Biochemist: The target is a bacterial AsnC family transcriptional regulator: MAKASGKAAEQDTSWTFLTNHSHVLLCLAQDPEARMRDVAERVGITERAVQRIVSELEAAGYLVRSREGRRNRYEVKGDLPLRHPVEGHRNLDALIKLILGSKAKPSH

The starting binder is: PSKEDIKELEETLELMRKQGEDSPEFLNAFERFINSLKNGGIEAEKKFEELKEEFEENKDEFSEDAEDLAEETIELIKKMLKRAQ

A model of the two together, with the target as the first chain:
């Protein structure tokens, strides 16, 4: 039973189902101490773009940053509602669970 | 460097200032470099050398993510200056 090689998504189109804000947030939900350079590589955008997205997520209250020494850590505030009216009756934890299932690191 | 390049650098500087995870010496040198590009670019290479020096002298004050962003930015600037040659 081989499971070693997952299929890599090829990003040669102009759209995906989720925005890069969602992609960055999901990376941090999975690994709260992820290095922004590594998140950028996984999402397929520049580190500047990742750091801009993180700043926006922090300003909106979805992320709280803390720092030990030189390593940043991000707490995802999953009890906040999603932003678009189509999805605003669900909270961020619902999105995280949909995509990551039980793989997300608890925030407590 | 193009007008779009300079705008990208200005946005990067503002992002770095908002995060507050680097050093004042580095940020001041970055601003001076951007200003040299706006003023016709003649001293741009000298200001870039000063920016790199401030990075190396102060990078222990940076978070790991700020250091990575600064390194990426320095590489971007190298490419911009090479094209202006």
């Amino acid at each position: 039973m081989a499971k070693a090689s997952g299929k890599a998504a090829e990003q040669d189109t102009s759209w995906t189902f989720l925005t890069n804000h969602s992609h960055v947030l999901l990376c941090l939900a999975q690994d709260p101490e992820a290095r922004m350079r590594d998140v950028a590589e996984r999402v397929g955008i520049t580190e500047r773009a990742v750091q801009r997205i993180v700043s926006e997520l922090e300003a909106a209250g979805y992320l709280v940053r803390s720092r030990e020494g030189r390593r940043n850590r991000y707490e995802v505030k999953g009890d906040l509602p999603l932003r678009h009216p189509v999805e605003g009756h669900r909270n961020l934890d619902a999105l995280i669970k949909l995509i990551l299932g039980s793989k997300a690191k608890p925030s407590h | 460097p193009s007008k779009e390049d300079i705008k990208e650098l200005e946005e990067t500087l503002e992002l770095m200032r908002k995060q507050g995870e680097d050093s004042p010496e580095f940020l001041n040198a970055f601003e001076r470099f951007i200003n040299s590009l706006k003023n016709g670019g003649i001293e741009a290479e000298k200001k870039f050398e000063e920016l790199k020096e401030e990075f190396e002298e102060n990078k222990d004050e940076f978070s790991e993510d700020a250091e990575d962003l600064a390194e990426e930015t320095i590489e971007l600037i190298k490419k911009m200056l090479k094209r202006a040659q």

Structural biologist: All structures and binding effects here are computed predictions, with no experimental measurements behind them.

Biochemist: What does p.Leu15Lys + p.Glu21Ile + p.Ser63Tyr + p.Asp65Glu do to the binder?

Structural biologist: The modelled interaction gets much weaker, and no reliable complex emerges. Originally, binder Leu15 rests against target Gln51 and Arg52, while binder Glu21 and Asp65 pair with target Arg65 and Arg71. Disturbing several of these together may explain it. The starting design remains our template, the best so far, on which each variant is built.

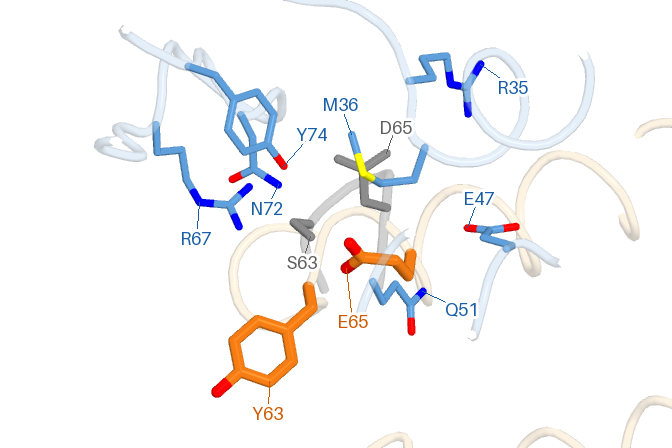
Binder p.Asp65Glu + p.Ser63Tyr near target Met36, Arg67 and Asn72, with old side chains gray, new ones orange and target residues blue. These views use one predicted model apiece and draw its polar contacts as dashes; the text counts only contacts that most of the models share.

Biochemist: And p.Glu11Asn + p.Asp65Glu + p.Leu76Arg?

Structural biologist: That is predicted to be harmful. The binder's longer Glu65 reaches target Tyr74 but loses the aspartate's hydrogen bond to the target's Met36 backbone and its salt bridge to target Arg71. Binder Arg76 also puts positive charge beside target Arg48. Either could be responsible.

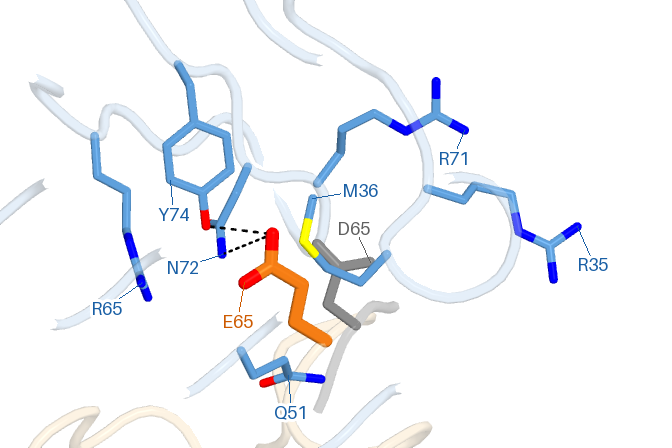
Binder p.Asp65Glu among target Met36, Arg71, Asn72 and Tyr74.

Biochemist: What about p.Leu15Tyr + p.Glu72Val?

Structural biologist: The modelled interaction weakens. Binder Tyr15 lies against target Gln51 and Ser55, giving up leucine's contact with target Arg52. Binder Val72 cannot keep the salt bridge to target Arg48, which also loses its packing with binder Thr12.

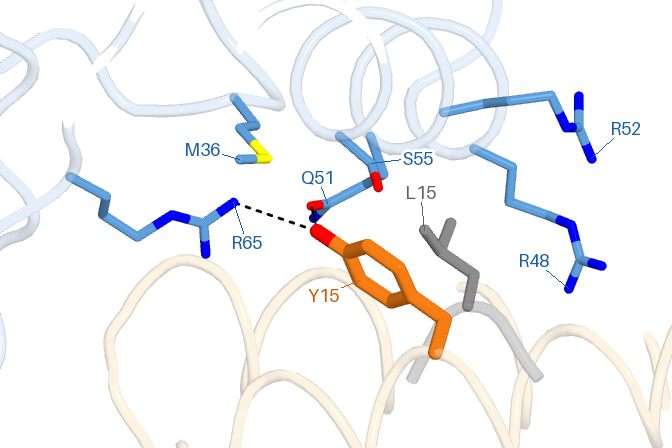
Binder p.Leu15Tyr beside target Gln51, Arg52 and Ser55.

Biochemist: How does p.Leu15Asp + p.Gln19Glu + p.Glu21Gln + p.Ser63Trp fare?

Structural biologist: It is predicted to be harmful. Binder Asp15 gains salt bridges to target Arg48 and Arg52, binder Glu19 takes over the bridge to target Arg65, and binder Trp63 packs more widely. Those gains don't explain the result, though losing leucine's nonpolar packing might.

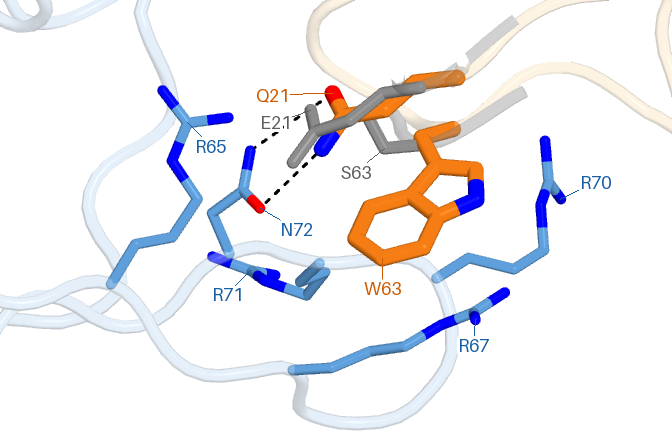
Binder p.Ser63Trp + p.Glu21Gln near target Arg65, Arg67 and Asn72.

Biochemist: What happens with p.Leu27Ile + p.Glu61Lys?

Structural biologist: It is predicted to be harmless but no improvement, so the template stays. Binder position 27 has no lasting target contact. Binder Lys61 gains a backbone hydrogen bond with target Arg67, while binder Glu21 lets go of target Arg65.

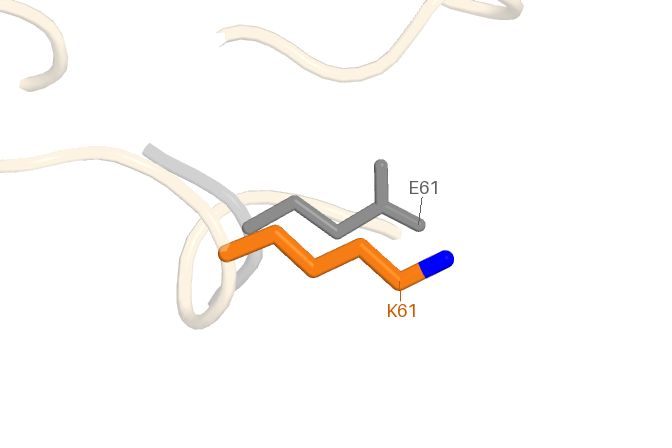
Binder p.Glu61Lys, with no target residue close enough to draw.

Biochemist: And p.Glu64Tyr + p.Asp65Trp + p.Asp68Tyr + p.Leu69Gln?

Structural biologist: This is predicted to be very harmful, leaving no dependable placement. The three acids on the binder's fourth helix normally pair with target Arg35, Arg37 and Arg71. Aromatic rings remove that charge complementarity and probably crowd the site.

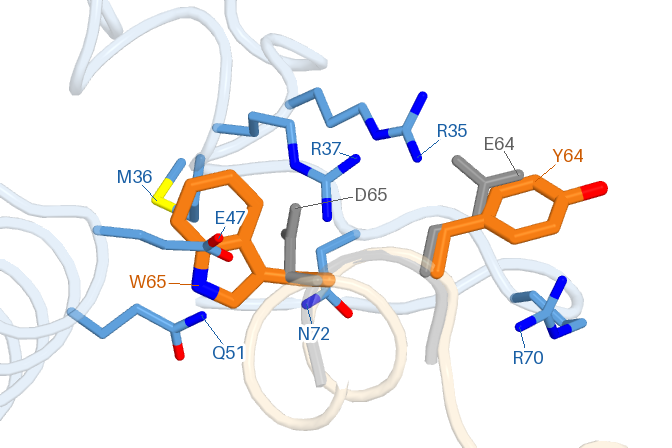
Binder p.Asp65Trp + p.Glu64Tyr, overlaid on the template's pose, near target Arg35, Met36 and Arg70.

Biochemist: What of p.Ile42Lys + p.Lys52Met + p.Glu57Lys + p.Asn58Glu?

Structural biologist: The modelled interaction is essentially unchanged, and so we keep the template. None of these binder positions steadily touches the target, before or after. Binder Glu21 loses its contacts with target Arg65 and Asn72 at no apparent cost.

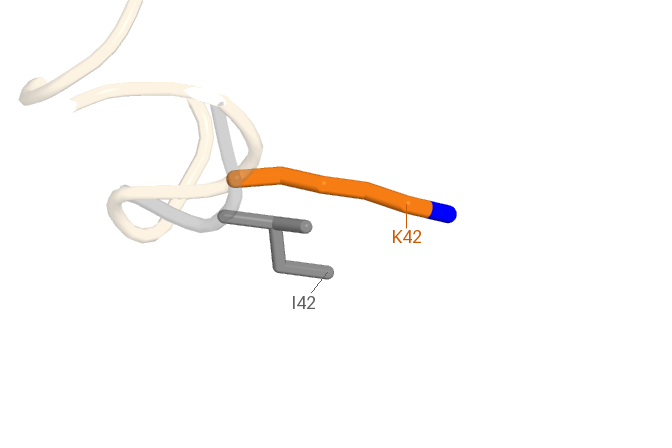
Binder p.Ile42Lys, with the old binder overlaid on the new pose and no target residue close enough to draw.

Biochemist: How about p.Phe62Gln + p.Glu67Pro + p.Glu71Val?

Structural biologist: The modelled interaction becomes far weaker, and the binder's position is uncertain. The replacements remove the acids that bridge binder position 67 to target Arg70 and binder position 71 to target Arg37. Proline may also distort the fourth helix.

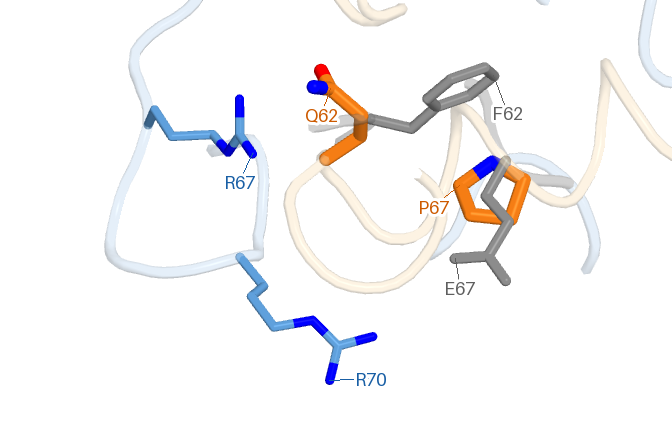
Binder p.Phe62Gln + p.Glu67Pro near target Arg67 and Arg70.

Biochemist: What comes of p.Glu8Asp + p.Thr12Phe + p.Gln19Ser + p.Ser63Asp?

Structural biologist: The set is predicted to be harmful. Binder Asp63 adds a hydrogen bond to target Asn72, and salt bridges appear elsewhere. However, binder Leu15 separates from target Gln51, and binder Glu21 from target Arg65. A poorer fit of the first helix is one possible reason.

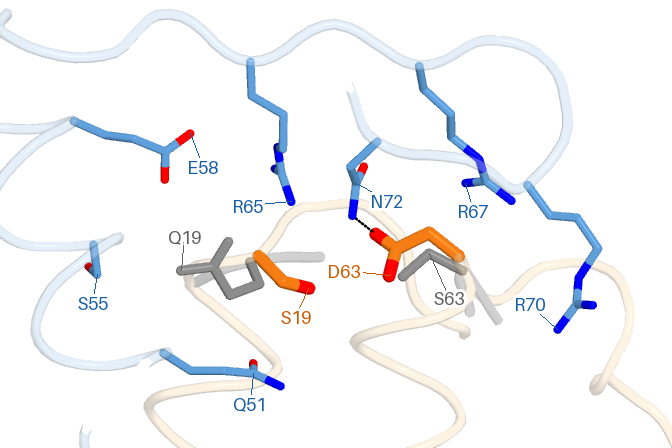
Binder p.Ser63Asp + p.Gln19Ser near target Arg65, Arg67 and Asn72.

Biochemist: And p.Phe62Trp + p.Glu72Asp?

Structural biologist: The modelled interaction gets stronger, and this becomes the template. The binder's shorter Asp72 stops pressing against the like-charged target Glu47 and switches its salt bridge from target Arg48 to Arg37. Binder Trp62 keeps a backbone hydrogen bond with target Arg70, and binder Lys59 and Asp60 add their own. Either replacement could account for the gain.

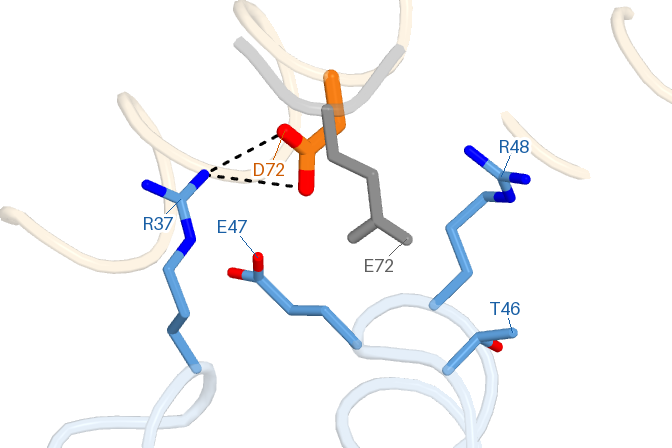
Binder p.Glu72Asp beside target Arg37, Glu47 and Arg48.

Biochemist: What does p.Lys47Arg + p.Lys52Glu + p.Glu64Asp + p.Ile74Met do?

Structural biologist: It is predicted to be harmless, without a gain to carry forward. Binder Asp64 still pairs with target Arg71, trades packing against target Arg70 for a salt bridge, and touches target Arg35. The other replacements make no stable contact.

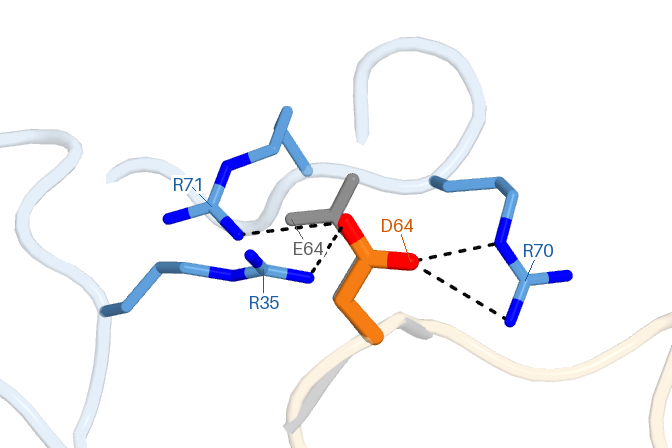
Binder p.Glu64Asp among target Arg35, Arg70 and Arg71.

Biochemist: What about p.Trp62Tyr + p.Glu64Ile + p.Asp65Met + p.Asp72Tyr?

Structural biologist: The modelled interaction is much weaker, with no trustworthy arrangement. Three acids facing an arginine-rich surface disappear together, including binder Asp65, whose hydrogen bond to the target's Met36 backbone methionine is unlikely to reproduce.

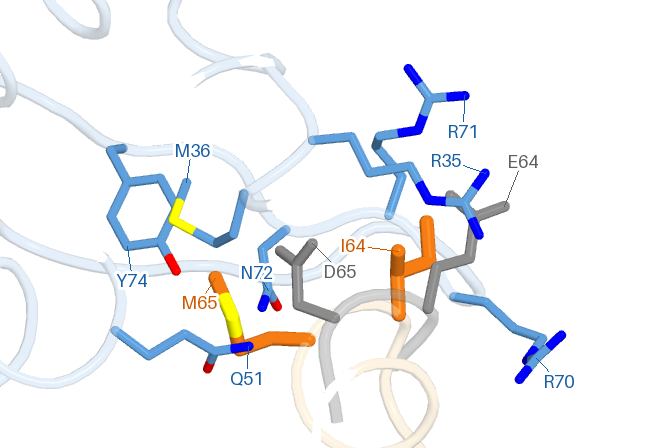
Binder p.Asp65Met + p.Glu64Ile, overlaid on the template's pose, near target Met36, Arg70 and Arg71.

Biochemist: And p.Glu8Phe + p.Leu15Lys + p.Asp68Pro + p.Asp72Lys?

Structural biologist: These are predicted to be severely harmful, and the binder finds no clear position. In the template, binder Glu8 pairs with target Arg48, binder Asp68 with target Arg35 and Arg37, and binder Asp72 with target Arg37. All those acids go, while the lysines probably repel the target and proline may bend the helix.

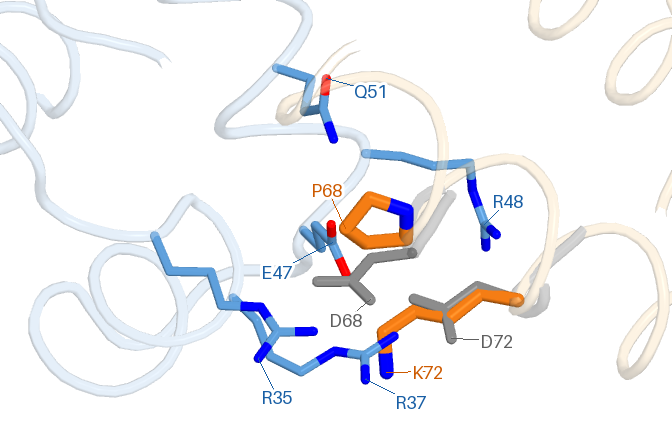
Binder p.Asp68Pro + p.Asp72Lys, overlaid on the template's pose, near target Arg35, Arg37 and Arg48.

Biochemist: How does p.Glu11Met + p.Asp22Tyr + p.Lys47Ala + p.Glu64Asp compare?

Structural biologist: It is predicted to be helpful, and all four enter the template. Binder Asp64 bridges to both target Arg70 and Arg71 and packs against both. Binder Met11 only grazes target Arg52, and the other two make no steady contact. Since Asp64 brings no gain in the earlier combination, it cannot take sole credit.

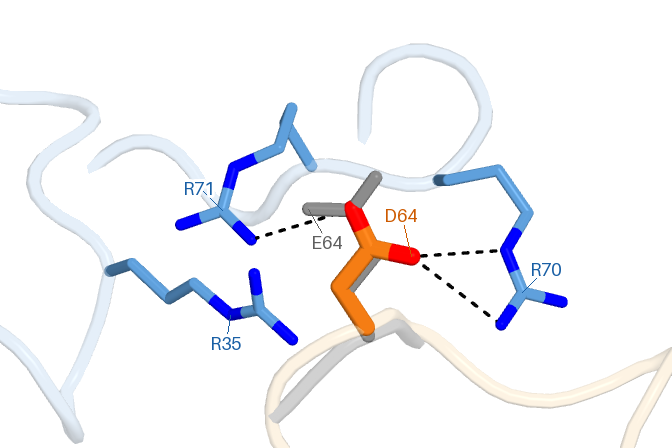
Binder p.Glu64Asp beside target Arg35, Arg70 and Arg71.

Biochemist: What happens with p.Glu21Gln + p.Ile34Val + p.Met80Ile?

Structural biologist: The modelled interaction strengthens, making this the template. In a binder loop, Gln21 gives up salt bridges to target Arg65 and Arg67, lies against the former, and keeps its hydrogen bond to target Asn72. The other two sit outside the interface, so the contacts don't readily explain the gain.

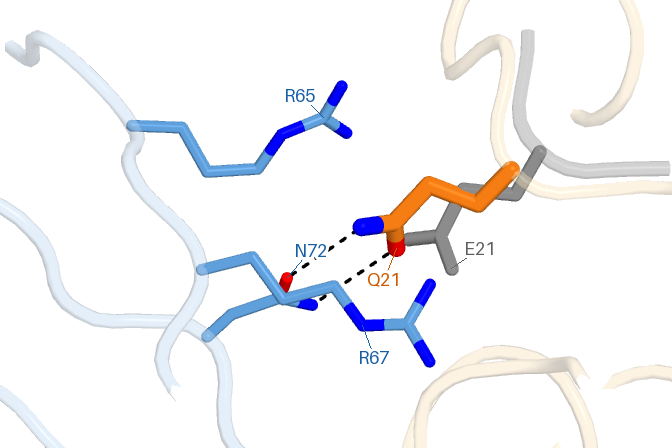
Binder p.Glu21Gln near target Arg65, Arg67 and Asn72.

Biochemist: And p.Gln21Ala + p.Asp64Lys + p.Leu69Pro + p.Leu76Ala?

Structural biologist: That is predicted to be very harmful, with no convincing complex. Binder Lys64 would face the positive target Arg70 and Arg71. Proline replaces binder Leu69, which nestles against target Arg48 and Gln51, and probably disrupts its helix.

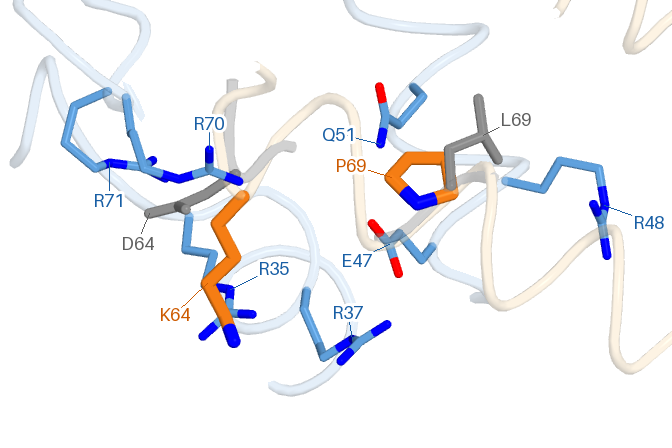
Binder p.Asp64Lys + p.Leu69Pro, overlaid on the template's pose, near target Arg48, Gln51, Arg70 and Arg71.

Biochemist: What of p.Lys18Arg + p.Glu61Gln + p.Asp64Val?

Structural biologist: The modelled interaction stays about level, and the template stands. Binder Val64 loses both salt bridges but packs against target Arg35 and Arg70, retaining the backbone-to-backbone hydrogen bond with the latter. The charge here therefore seems dispensable. The other two replacements keep their previous contacts.

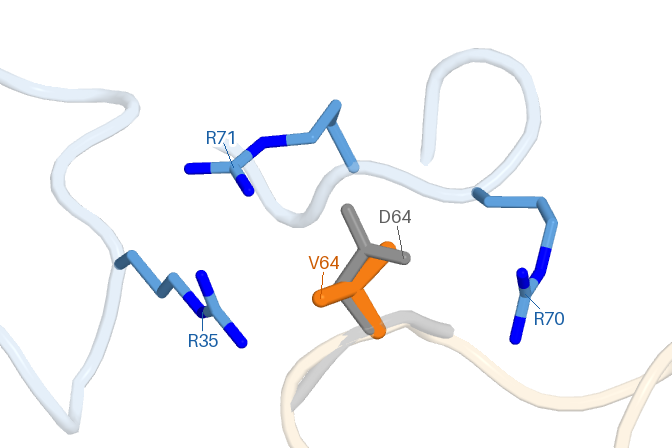
Binder p.Asp64Val among target Arg35, Arg70 and Arg71.

Biochemist: How about p.Gln19Tyr + p.Asp65Glu + p.Thr73Gly?

Structural biologist: The modelled interaction gets far weaker. Binder Glu65 again reaches target Tyr74 at the expense of bonds to the target's Met36 backbone and Arg71. Binder Tyr19 loses the hydrogen bond to target Gln51 and takes target Asn72 from binder Gln21 and Ser63. Glycine removes binder Thr73's hydrogen bond to target Arg48 and may loosen the helix.

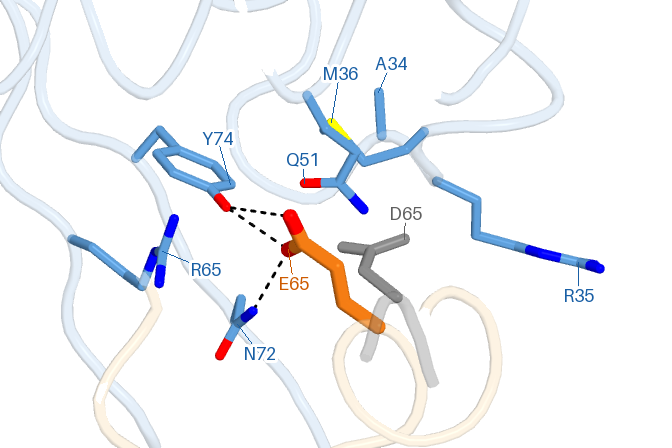
Binder p.Asp65Glu near target Met36, Gln51, Asn72 and Tyr74.

Biochemist: And p.Lys59Glu + p.Glu67Leu?

Structural biologist: The pair is predicted to be harmful. Binder position 59 only brushes target Arg70 either way, whereas binder Leu67 forfeits a salt bridge to that arginine, which is the likelier cause.

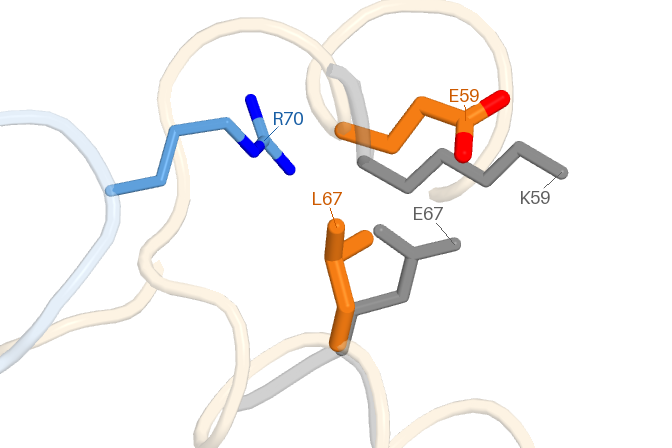
Binder p.Glu67Leu + p.Lys59Glu beside target Arg70.

Biochemist: Which design is best overall?

Structural biologist: The template carrying p.Glu11Met + p.Glu21Gln + p.Asp22Tyr + p.Ile34Val + p.Lys47Ala + p.Phe62Trp + p.Glu64Asp + p.Glu72Asp + p.Met80Ile. Its modelled interaction is far stronger than the starting design's, and its interface is confidently predicted.

Its sequence is: PSKEDIKELEMTLELMRKQGQYSPEFLNAFERFVNSLKNGGIEAEKAFEELKEEFEENKDEWSDDAEDLAEDTIELIKKILKRAQ

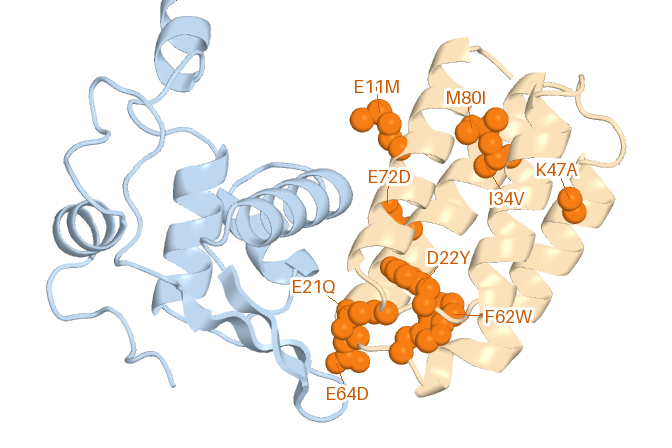
The whole final complex, with the target pale blue, the binder pale orange and side chains that differ from the start as orange spheres.

Biochemist: So what does this target want from a binder?

Structural biologist: The predictions favor an acidic fourth helix facing the target's arginines. Binder position 65 suits aspartate, which bonds to the target's Met36 backbone and Arg71; every variant replacing it fares worse, even with glutamate. Binder Glu67 pairs with target Arg70, binder Asp68 with target Arg35 and Arg37, and binder Asp72 with target Arg48 in the final model. Binder position 64 accepts aspartate or valine with its backbone bond intact.

They also favor backbone hydrogen bonds from the stretch around binder Trp62 to target Arg67 and Arg70, binder Leu15 against target Gln51 and Arg52, and binder Leu69 against target Arg48 and Gln51. The binder's Glu8, Gln19, Gln21 and Thr73 add polar contacts. Because the replacements come in groups, these individual preferences are inferences. The predictions argue against positive charges facing the arginines, proline or glycine in the fourth helix, and exchanging several of its acids for bulky or nonpolar side chains.